The binder, a nanobody, covers a patch of strands and loops on a bacterial molybdopterin synthase sulfur carrier subunit. The patch mixes hydrophobic side chains with charged ones and runs out to the target's C-terminal tail.

Target sequence: MITVHIKLFALGRELIGTGELDWNCPEGTTVETLLKQLKNEYPRFAELTSFLTAVNMEYVEPNTALKDGDEVAIIPPVSGG

Starting nanobody: QVQLVESGGGLVRPGGSLRLSCAASGSTFGLLLMGWYRQAPGKQRELVARISPGGGTDYADSVKGRFTISRDNAKNAVYLQMNSLKPEDTAVYYCNALNLREPSAEYWGQGTQVTVSS

Predicted structure:
Amino acid sequence: MITVHIKLFALGRELIGTGELDWNCPEGTTVETLLKQLKNEYPRFAELTSFLTAVNMEYVEPNTALKDGDEVAIIPPVSGG
Amino acid sequence: QVQLVESGGGLVRPGGSLRLSCAASGSTFGLLLMGWYRQAPGKQRELVARISPGGGTDYADSVKGRFTISRDNAKNAVYLQMNSLKPEDTAVYYCNALNLREPSAEYWGQGTQVTVSS
Repeated sequence: MITVHIKLFALGRELIGTGELDWNCPEGTTVETLLKQLKNEYPRFAELTSFLTAVNMEYVEPNTALKDGDEVAIIPPVSGG
Repeated sequence: QVQLVESGGGLVRPGGSLRLSCAASGSTFGLLLMGWYRQAPGKQRELVARISPGGGTDYADSVKGRFTISRDNAKNAVYLQMNSLKPEDTAVYYCNALNLREPSAEYWGQGTQVTVSS
């Protein structure tokens, strides 16, 4: 099991109810799998239909594997303002 | 904590070019997702382009191939090179910054007008 640190912006923050969330998942979990797990735990997260994902400050593709301690930012195109 | 100042807007003919600059104050520039948004009269503010601290970019479909975002971390600045400008690019362009470690920390500039007209 690994722990990743999720940062949620704009609509994503509203849908989950927090801007920061620690997430435990199996080793070898990808960004794509993490997003499916979030939708299962927080069904309203599925309302967020467009966003990019950054891991440790760099944009990544959905098949990117996560490591223990990774910072995962979920960034919709609409700002929180 | 962070102040953003845009410059470089103006009046240009269709097919012309402009370069927008955004100067950012503060010591957290390396954590900032920098971006440009625009708002035309009567429309909602929309994303134009974003650039991550590491240089990854994201563009609206309507500007791909015509606009290029870049950053200079030594000067705490972000630029938008706008080529092949069209009348529908007419808008106020705003610089935006998001702190990727502090989701509540978002900053906006005052905006700079871009007008594309014959």

Every structure and outcome here is computed, and none has been measured. Residues are numbered sequentially along each chain, without an antibody numbering scheme. Each round edits the parent sequence, meaning the best design so far.

## Round 1

What does L31F+S52L+S104W do to the starting nanobody?

Prediction: affinity increases sharply. In CDR1, F31 rests on the target's M57, which L31 only grazes. In CDR2, L52 keeps the serine's contact with the target's Y59 and adds target residues L52, A54 and E58. In CDR3, W104 lies against the target's R13 and G19, where serine hardly reaches R13.

Larger nonpolar side chains plausibly bury more surface, though no single edit can take the credit. This becomes the parent sequence.

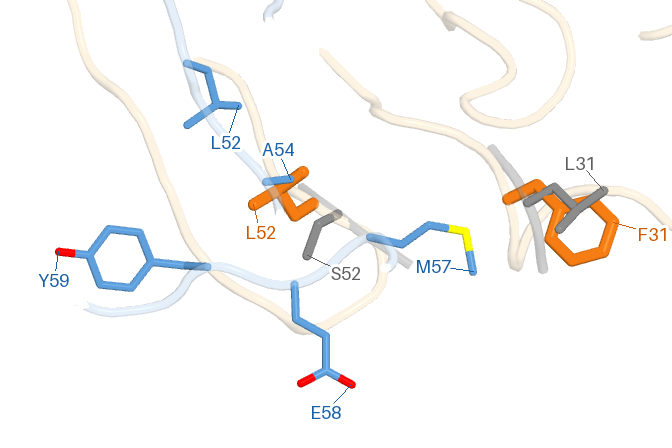
S52L and L31F near target L52, A54, M57, E58 and Y59, with old side chains gray, new ones orange and target residues blue. Dashes in these pictures mark polar contacts in a single prediction; the description keeps to bonds found in a majority of the models.

## Round 2

How does L33I+G56S+L100W fare?

Prediction: it comes out ahead. Binder I33 trades the target's L52 and I75 for F9, while S56 packs against target E58 and Y59 and hydrogen-bonds to the Y59 backbone. Where L100 touches target F9 and M57, W100 spreads across A54, N56, M57, E71 and A73 and hydrogen-bonds to E71.

An indole offers both a broad face and an NH donor, which may suit this partly polar site. All three edits carry forward.

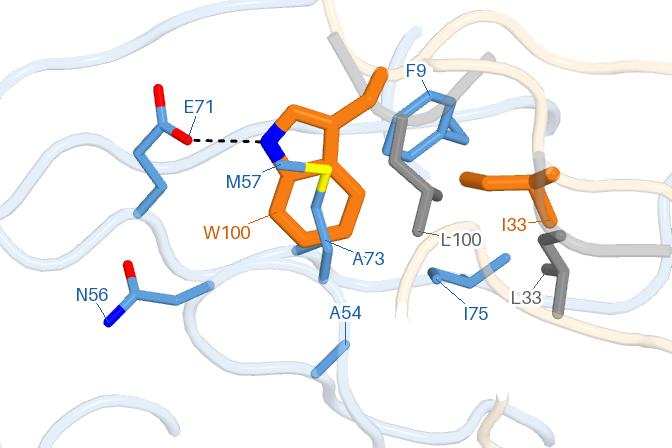
L100W and L33I with target F9, A54, N56, M57, E71, A73 and I75.

## Round 3

What follows from S56Y+R101Q+E102D?

Prediction: the calculation favors it. Y56 gives up the serine's hydrogen bond and its contact with target E58, and lies against the target's L52 and Y59. Binder position 101 only brushes target K7 and E20 before and after, and 102 makes no lasting contact either way.

Binder I33 picks up target I75, while binder R50 exchanges its hydrogen bonds to target Y59 and P76 for packing on target L52. Better hydrophobic cover is a possible explanation. This is the new parent sequence.

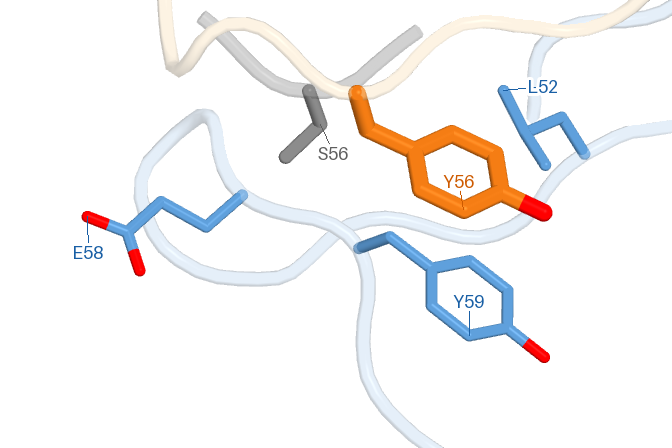
S56Y beside target L52, E58 and Y59.

## Round 4

What happens with L52P+Y56R+P103S?

Prediction: affinity decreases sharply, and no reliable binding pose emerges. In the parent, binder L52 and Y56 share the target's L52 and Y59, while P103 nestles against target K7, F9, G19 and E20. Moving proline's backbone constraint from CDR3 to CDR2 could disturb both loops. The parent stays.

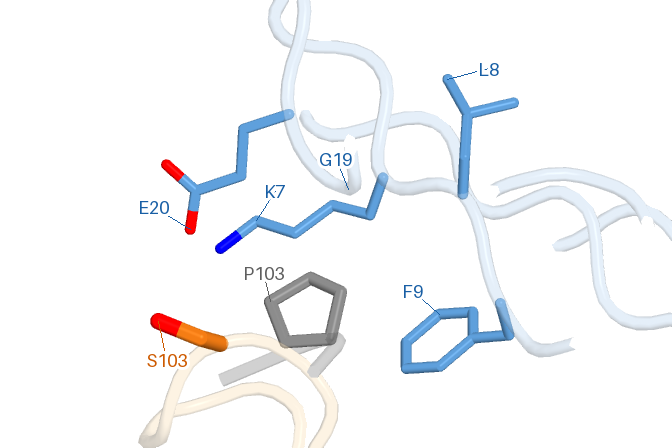
P103S laid onto the parent's pose, near target K7, L8, F9, G19 and E20.

## Round 5

How does F31Y+R50K+N96Y compare?

Prediction: it comes out behind. Y31 keeps the contact with target M57, and Y96 settles onto target V78, which N96 only skims. K50, however, loses the arginine's packing on target L52 and its hydrogen bond to the target's I75 backbone.

Lysine's shorter reach and single amino group may be the problem. Binder L47 also leaves target P77, and despite a new salt bridge from binder E106 to target R13, the edits are dropped.

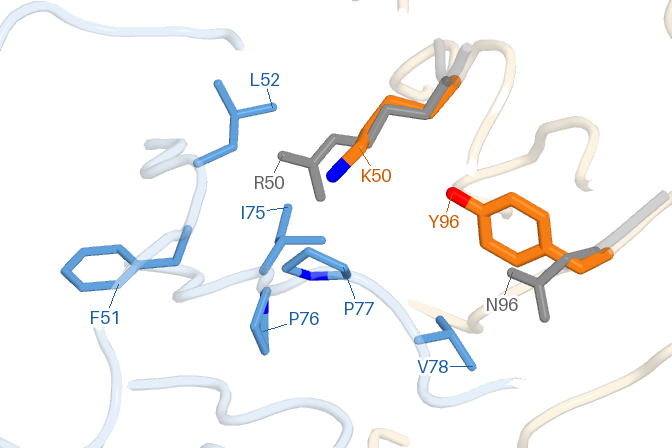
R50K and N96Y among target F51, L52, I75, P76, P77 and V78.

## Round 6

What is the effect of P53Y+Y56I+W100F?

Prediction: it is strongly deleterious, with no dependable pose. The parent's P53 sits on target M57 and its Y56 on target Y59, and both change shape considerably. F100 remains aromatic but lacks the NH that tryptophan can offer target E71. Any of these could contribute, and none is kept.

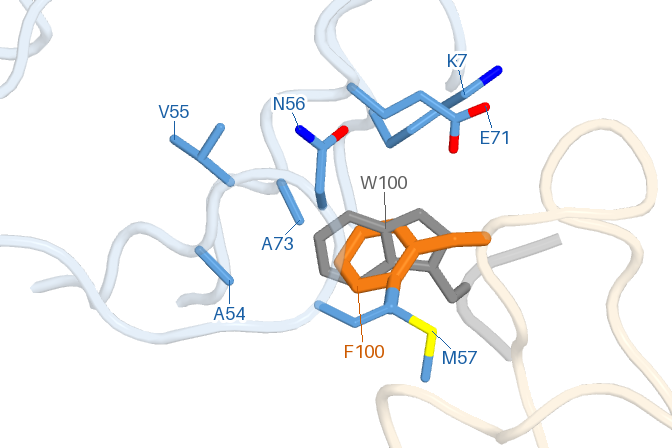
W100F with target K7, A54, V55, N56, M57, E71 and A73.

## Round 7

Where does L52K+W100K+E106Q land?

Prediction: far behind the parent, which stays. The model cannot place the variant with confidence. Lysines might seem to suit the target's E58 and E71, but they replace side chains that also cover target L52, Y59 and M57, and burying charge there is probably costly. The parent's E106 rests on target V78, and the effect of changing it is unresolved.

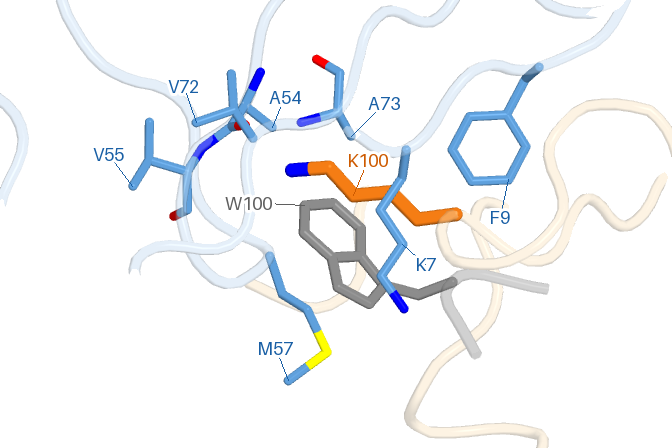
W100K laid onto the parent's pose, near target K7, F9, A54, V55, M57, V72 and A73.

## Round 8

What does F31Y+L52F+L98Y do?

Prediction: it is strongly disfavored. Binder F52 leaves target E58 and Y59 for A54 and I75, while still touching target L52. Y31 only grazes target M57, and Y98 keeps target F9 but loses V78.

The binder's Y37 and R50 also lose their hydrogen bonds to the target backbone. Extra bulk may unseat the interface, although Y31 does reach M57 in round 5. The parent is retained.

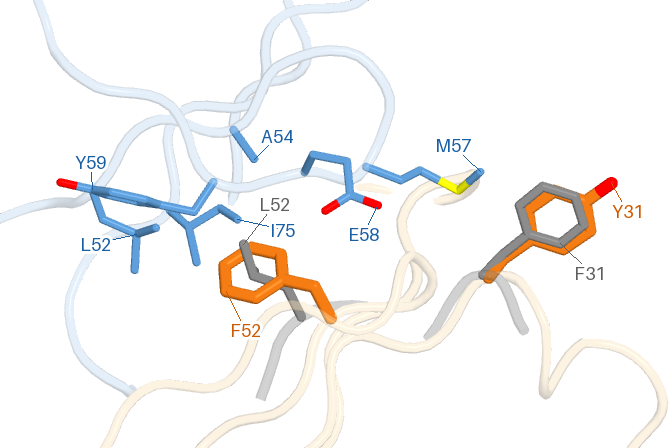
L52F and F31Y with target L52, A54, M57, E58, Y59 and I75.

## Round 9

How does Y56K+L98I+W100L perform?

Prediction: affinity falls steeply, and the pose is uncertain. The edits remove the ring beside target Y59, reshape the leucine touching target F9 and V78, and give up tryptophan's hydrogen bond to target E71. Earlier designs dock with L100, so that residue alone need not prevent a pose. Nothing carries forward.

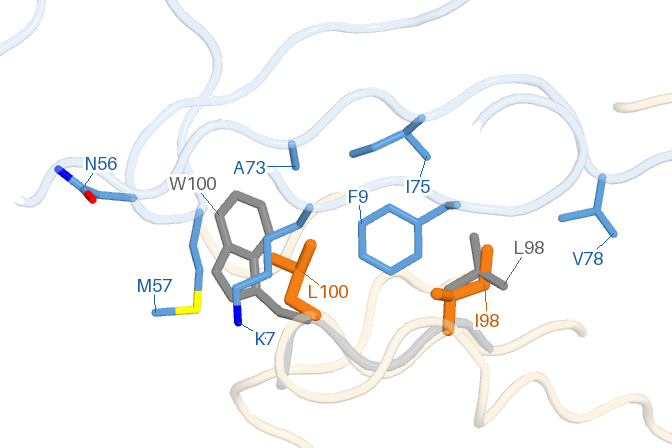
W100L and L98I laid onto the parent's pose, near target K7, F9, N56, M57, A73, I75 and V78.

## Round 10

What comes of L52S+Y56S+W100L?

Prediction: the calculation strongly disfavors it and finds no convincing pose. Each replacement appears in an earlier design, but together they shrink the side chains covering both the target's L52/Y59 patch and its M57/E71 site. Lost packing is the likely cost, and the parent stands.

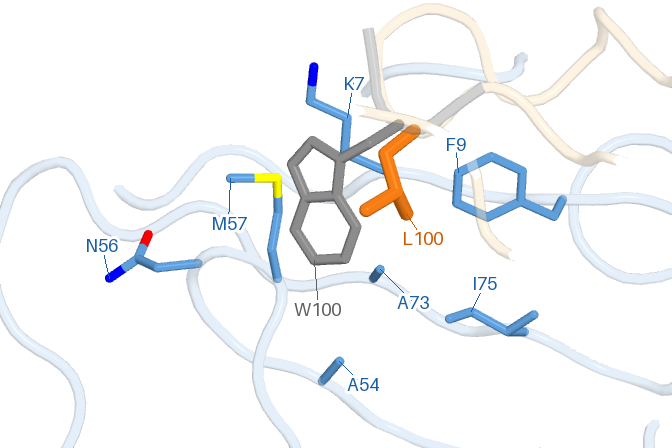
W100L laid onto the parent's pose, near target K7, F9, A54, N56, M57, A73 and I75.

## Round 11

What about L98V+W100E+P103L?

Prediction: this is highly deleterious, leaving no trustworthy pose. The parent's L98 and P103 both touch target F9; valine shortens one and leucine frees the backbone of the other. E100 would also bring negative charge near target E71, a possible source of repulsion. The edits are discarded.

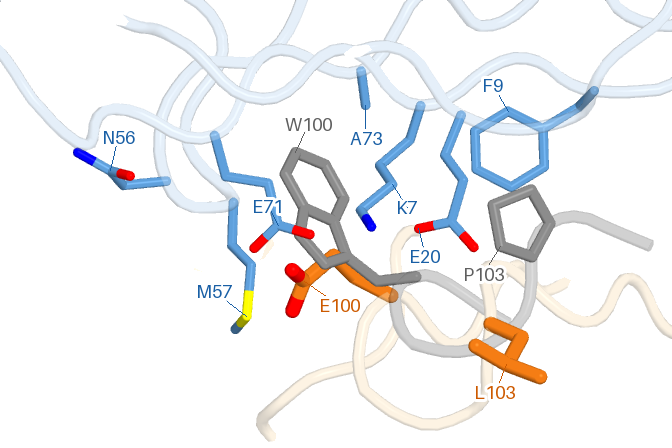
W100E and P103L with target K7, F9, E20, N56, M57, E71 and A73.

## Round 12

How does P53F+G54W+Y56Q turn out?

Prediction: it comes out far behind, without a credible pose. In the parent, P53 packs on target M57, G54 forms a backbone hydrogen bond with that same residue, and Y56 covers target L52 and Y59. Two large rings may not fit such a close approach. The parent is unchanged.

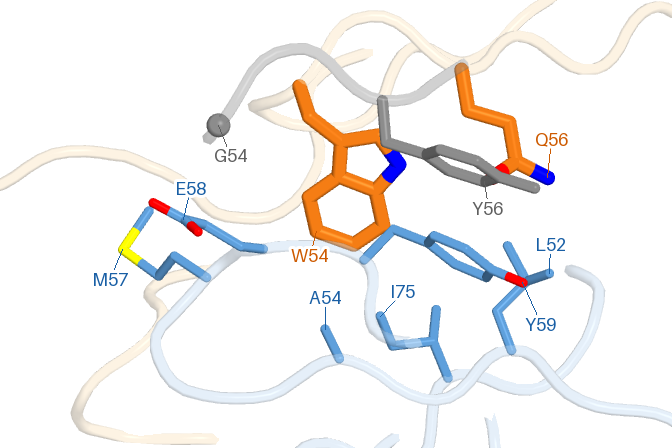
G54W and Y56Q near target L52, A54, M57, E58, Y59 and I75.

## Round 13

What results from R50I+W100L+P103D?

Prediction: affinity decreases greatly, and no pose is reliable. Neither I50 nor L100 can make the parent's side-chain hydrogen bonds, to the target's I75 backbone and E71 respectively. D103 would put an acid where proline meets target F9 and E20. These plausible costs cannot be separated, and the parent stays.

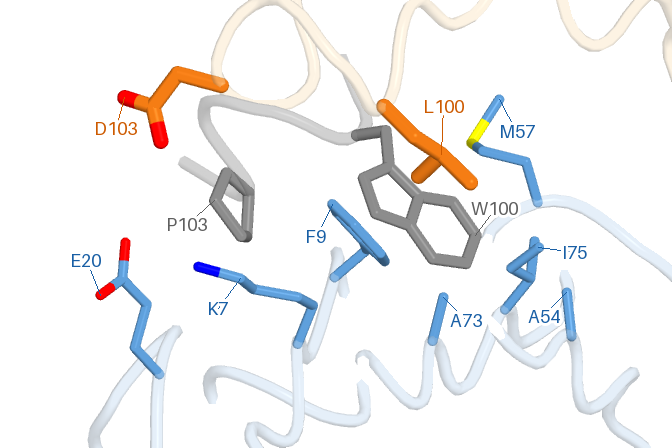
W100L and P103D with target K7, F9, E20, A54, M57, A73 and I75.

## Round 14

What does F31G+P53R+L98I change?

Prediction: it is strongly disfavored and is not adopted. I98 preserves the leucine's contacts with target F9 and V78, but G31 and R53 both lose target M57. Binder I33 also slips off target F9, and binder L52 off target L52 and E58.

Uncovering the methionine seems a likely cost, which a new salt bridge between binder E106 and target R13 does not offset.

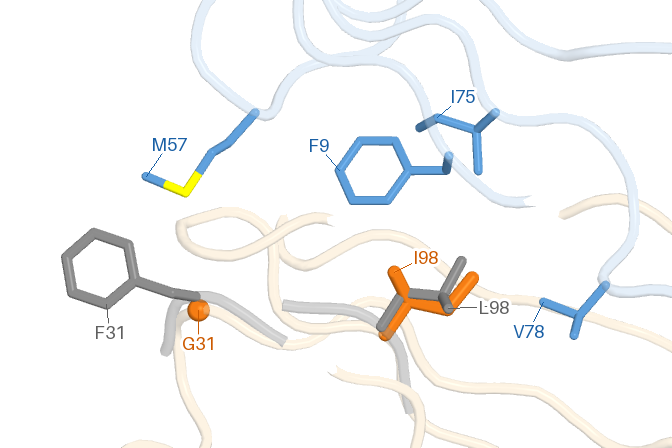
L98I and F31G near target F9, M57, I75 and V78.

## Round 15

How does F31K+I33T+Y56R do?

Prediction: affinity drops markedly, with no well-defined pose. The parent's F31 covers target M57, I33 covers target F9 and I75, and Y56 covers target L52 and Y59. Charged or polar replacements probably match these greasy surfaces poorly. The parent remains.

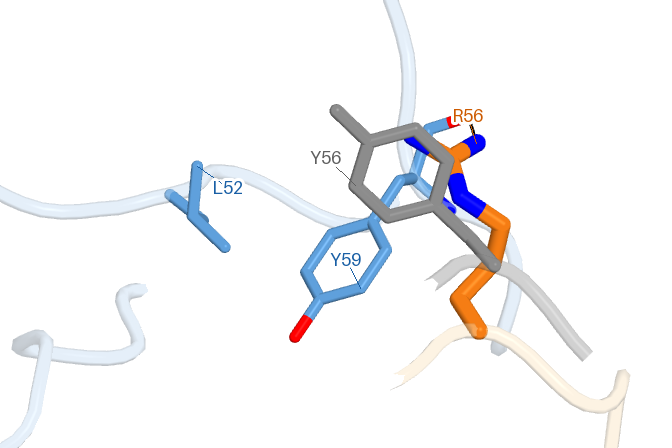
Y56R beside target L52 and Y59.

## Round 16

What is the outcome of R50G+Y56F+L98K?

Prediction: it falls far behind and docks differently. G50 loses the arginine's hold on target L52 and I75 and only brushes M57. F56 moves from target L52 and Y59 to K7, F9 and E20. K98 leaves target F9 and V78 for Y59 and a salt bridge with E58.

These contacts belong to another pose, so they say little about phenylalanine at the original site. The edits are set aside.

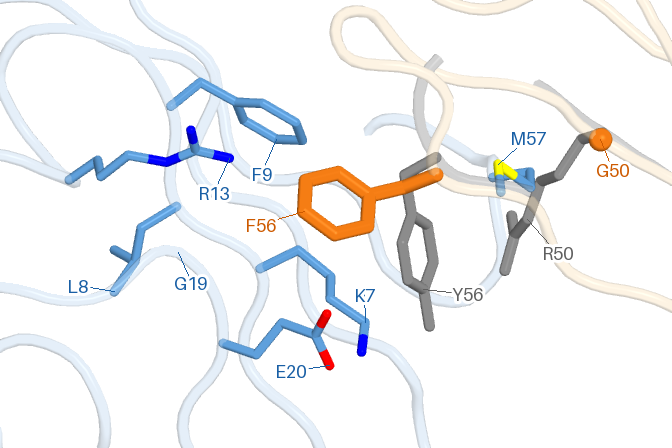
Y56F and R50G, with the old binder laid onto the new pose, near target K7, L8, F9, R13, G19, E20 and M57.

## Round 17

What happens with R50I+P53I+Y56N?

Prediction: the combination is strongly deleterious. I50 makes only glancing contact and loses the hydrogen bond to the target's I75 backbone. I53 still packs on target M57, but neighboring binder G54 loses its backbone hydrogen bond there. N56 hydrogen-bonds to the target's Y59 backbone while letting go of target L52.

Binder Y37 loses its bond to target V78 too, suggesting that the interface loosens broadly. The parent is kept.

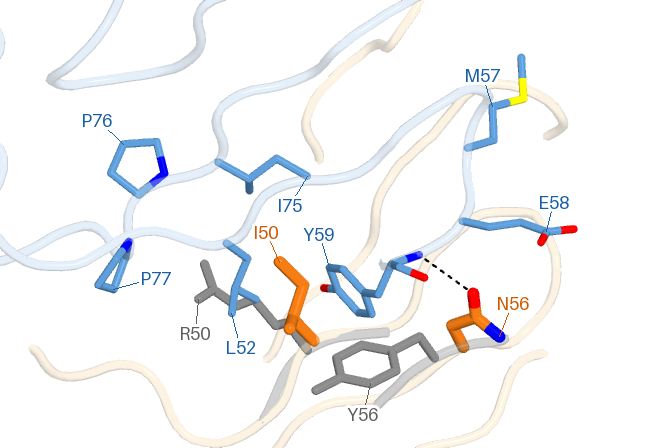
R50I and Y56N with target L52, M57, E58, Y59, I75, P76 and P77.

## What this target wants

The best design comes from round 3. It carries L31F+L33I+S52L+G56Y+L100W+R101Q+E102D+S104W, and its predicted affinity is far higher than the starting nanobody's, with a confidently modelled interface.

Final sequence: QVQLVESGGGLVRPGGSLRLSCAASGSTFGFLIMGWYRQAPGKQRELVARILPGGYTDYADSVKGRFTISRDNAKNAVYLQMNSLKPEDTAVYYCNALNWQDPWAEYWGQGTQVTVSS

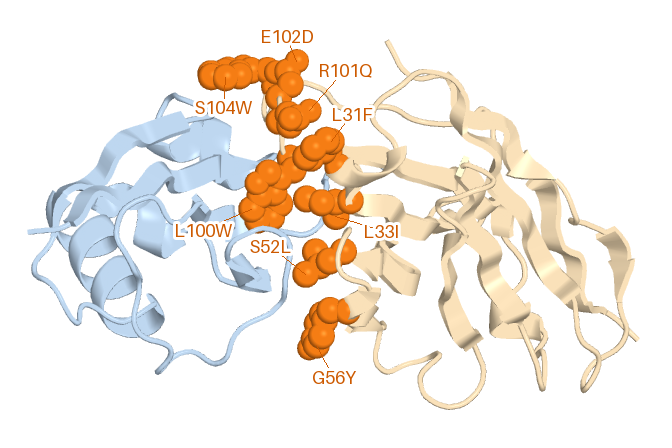
The final complex, with the target pale blue, the binder pale orange and side chains that differ from the start as orange spheres.

Because edits always come in groups, preferences at single positions are inferences. The predictions favor fitted hydrophobic cover: binder F31 and P53 on target M57, binder I33 and L98 on target F9, and binder leucine at 52 and tyrosine at 56 over the target's L52 and Y59. In CDR3, they favor a broad hydrogen-bond donor, W100, reaching target E71, with P103 and W104 beside target R13, G19 and E20.

Hydrogen bonds to the target's backbone complete the modelled interface, from binder R50 to I75, Y37 to V78 and G54 to M57. Binder positions 101 and 102 make little contact.

The calculations disfavor combinations that replace R50 or W100, put charge on the hydrophobic contacts, or crowd binder positions 52 to 54 with rings. A new salt bridge does not rescue any variant that gives up this packing.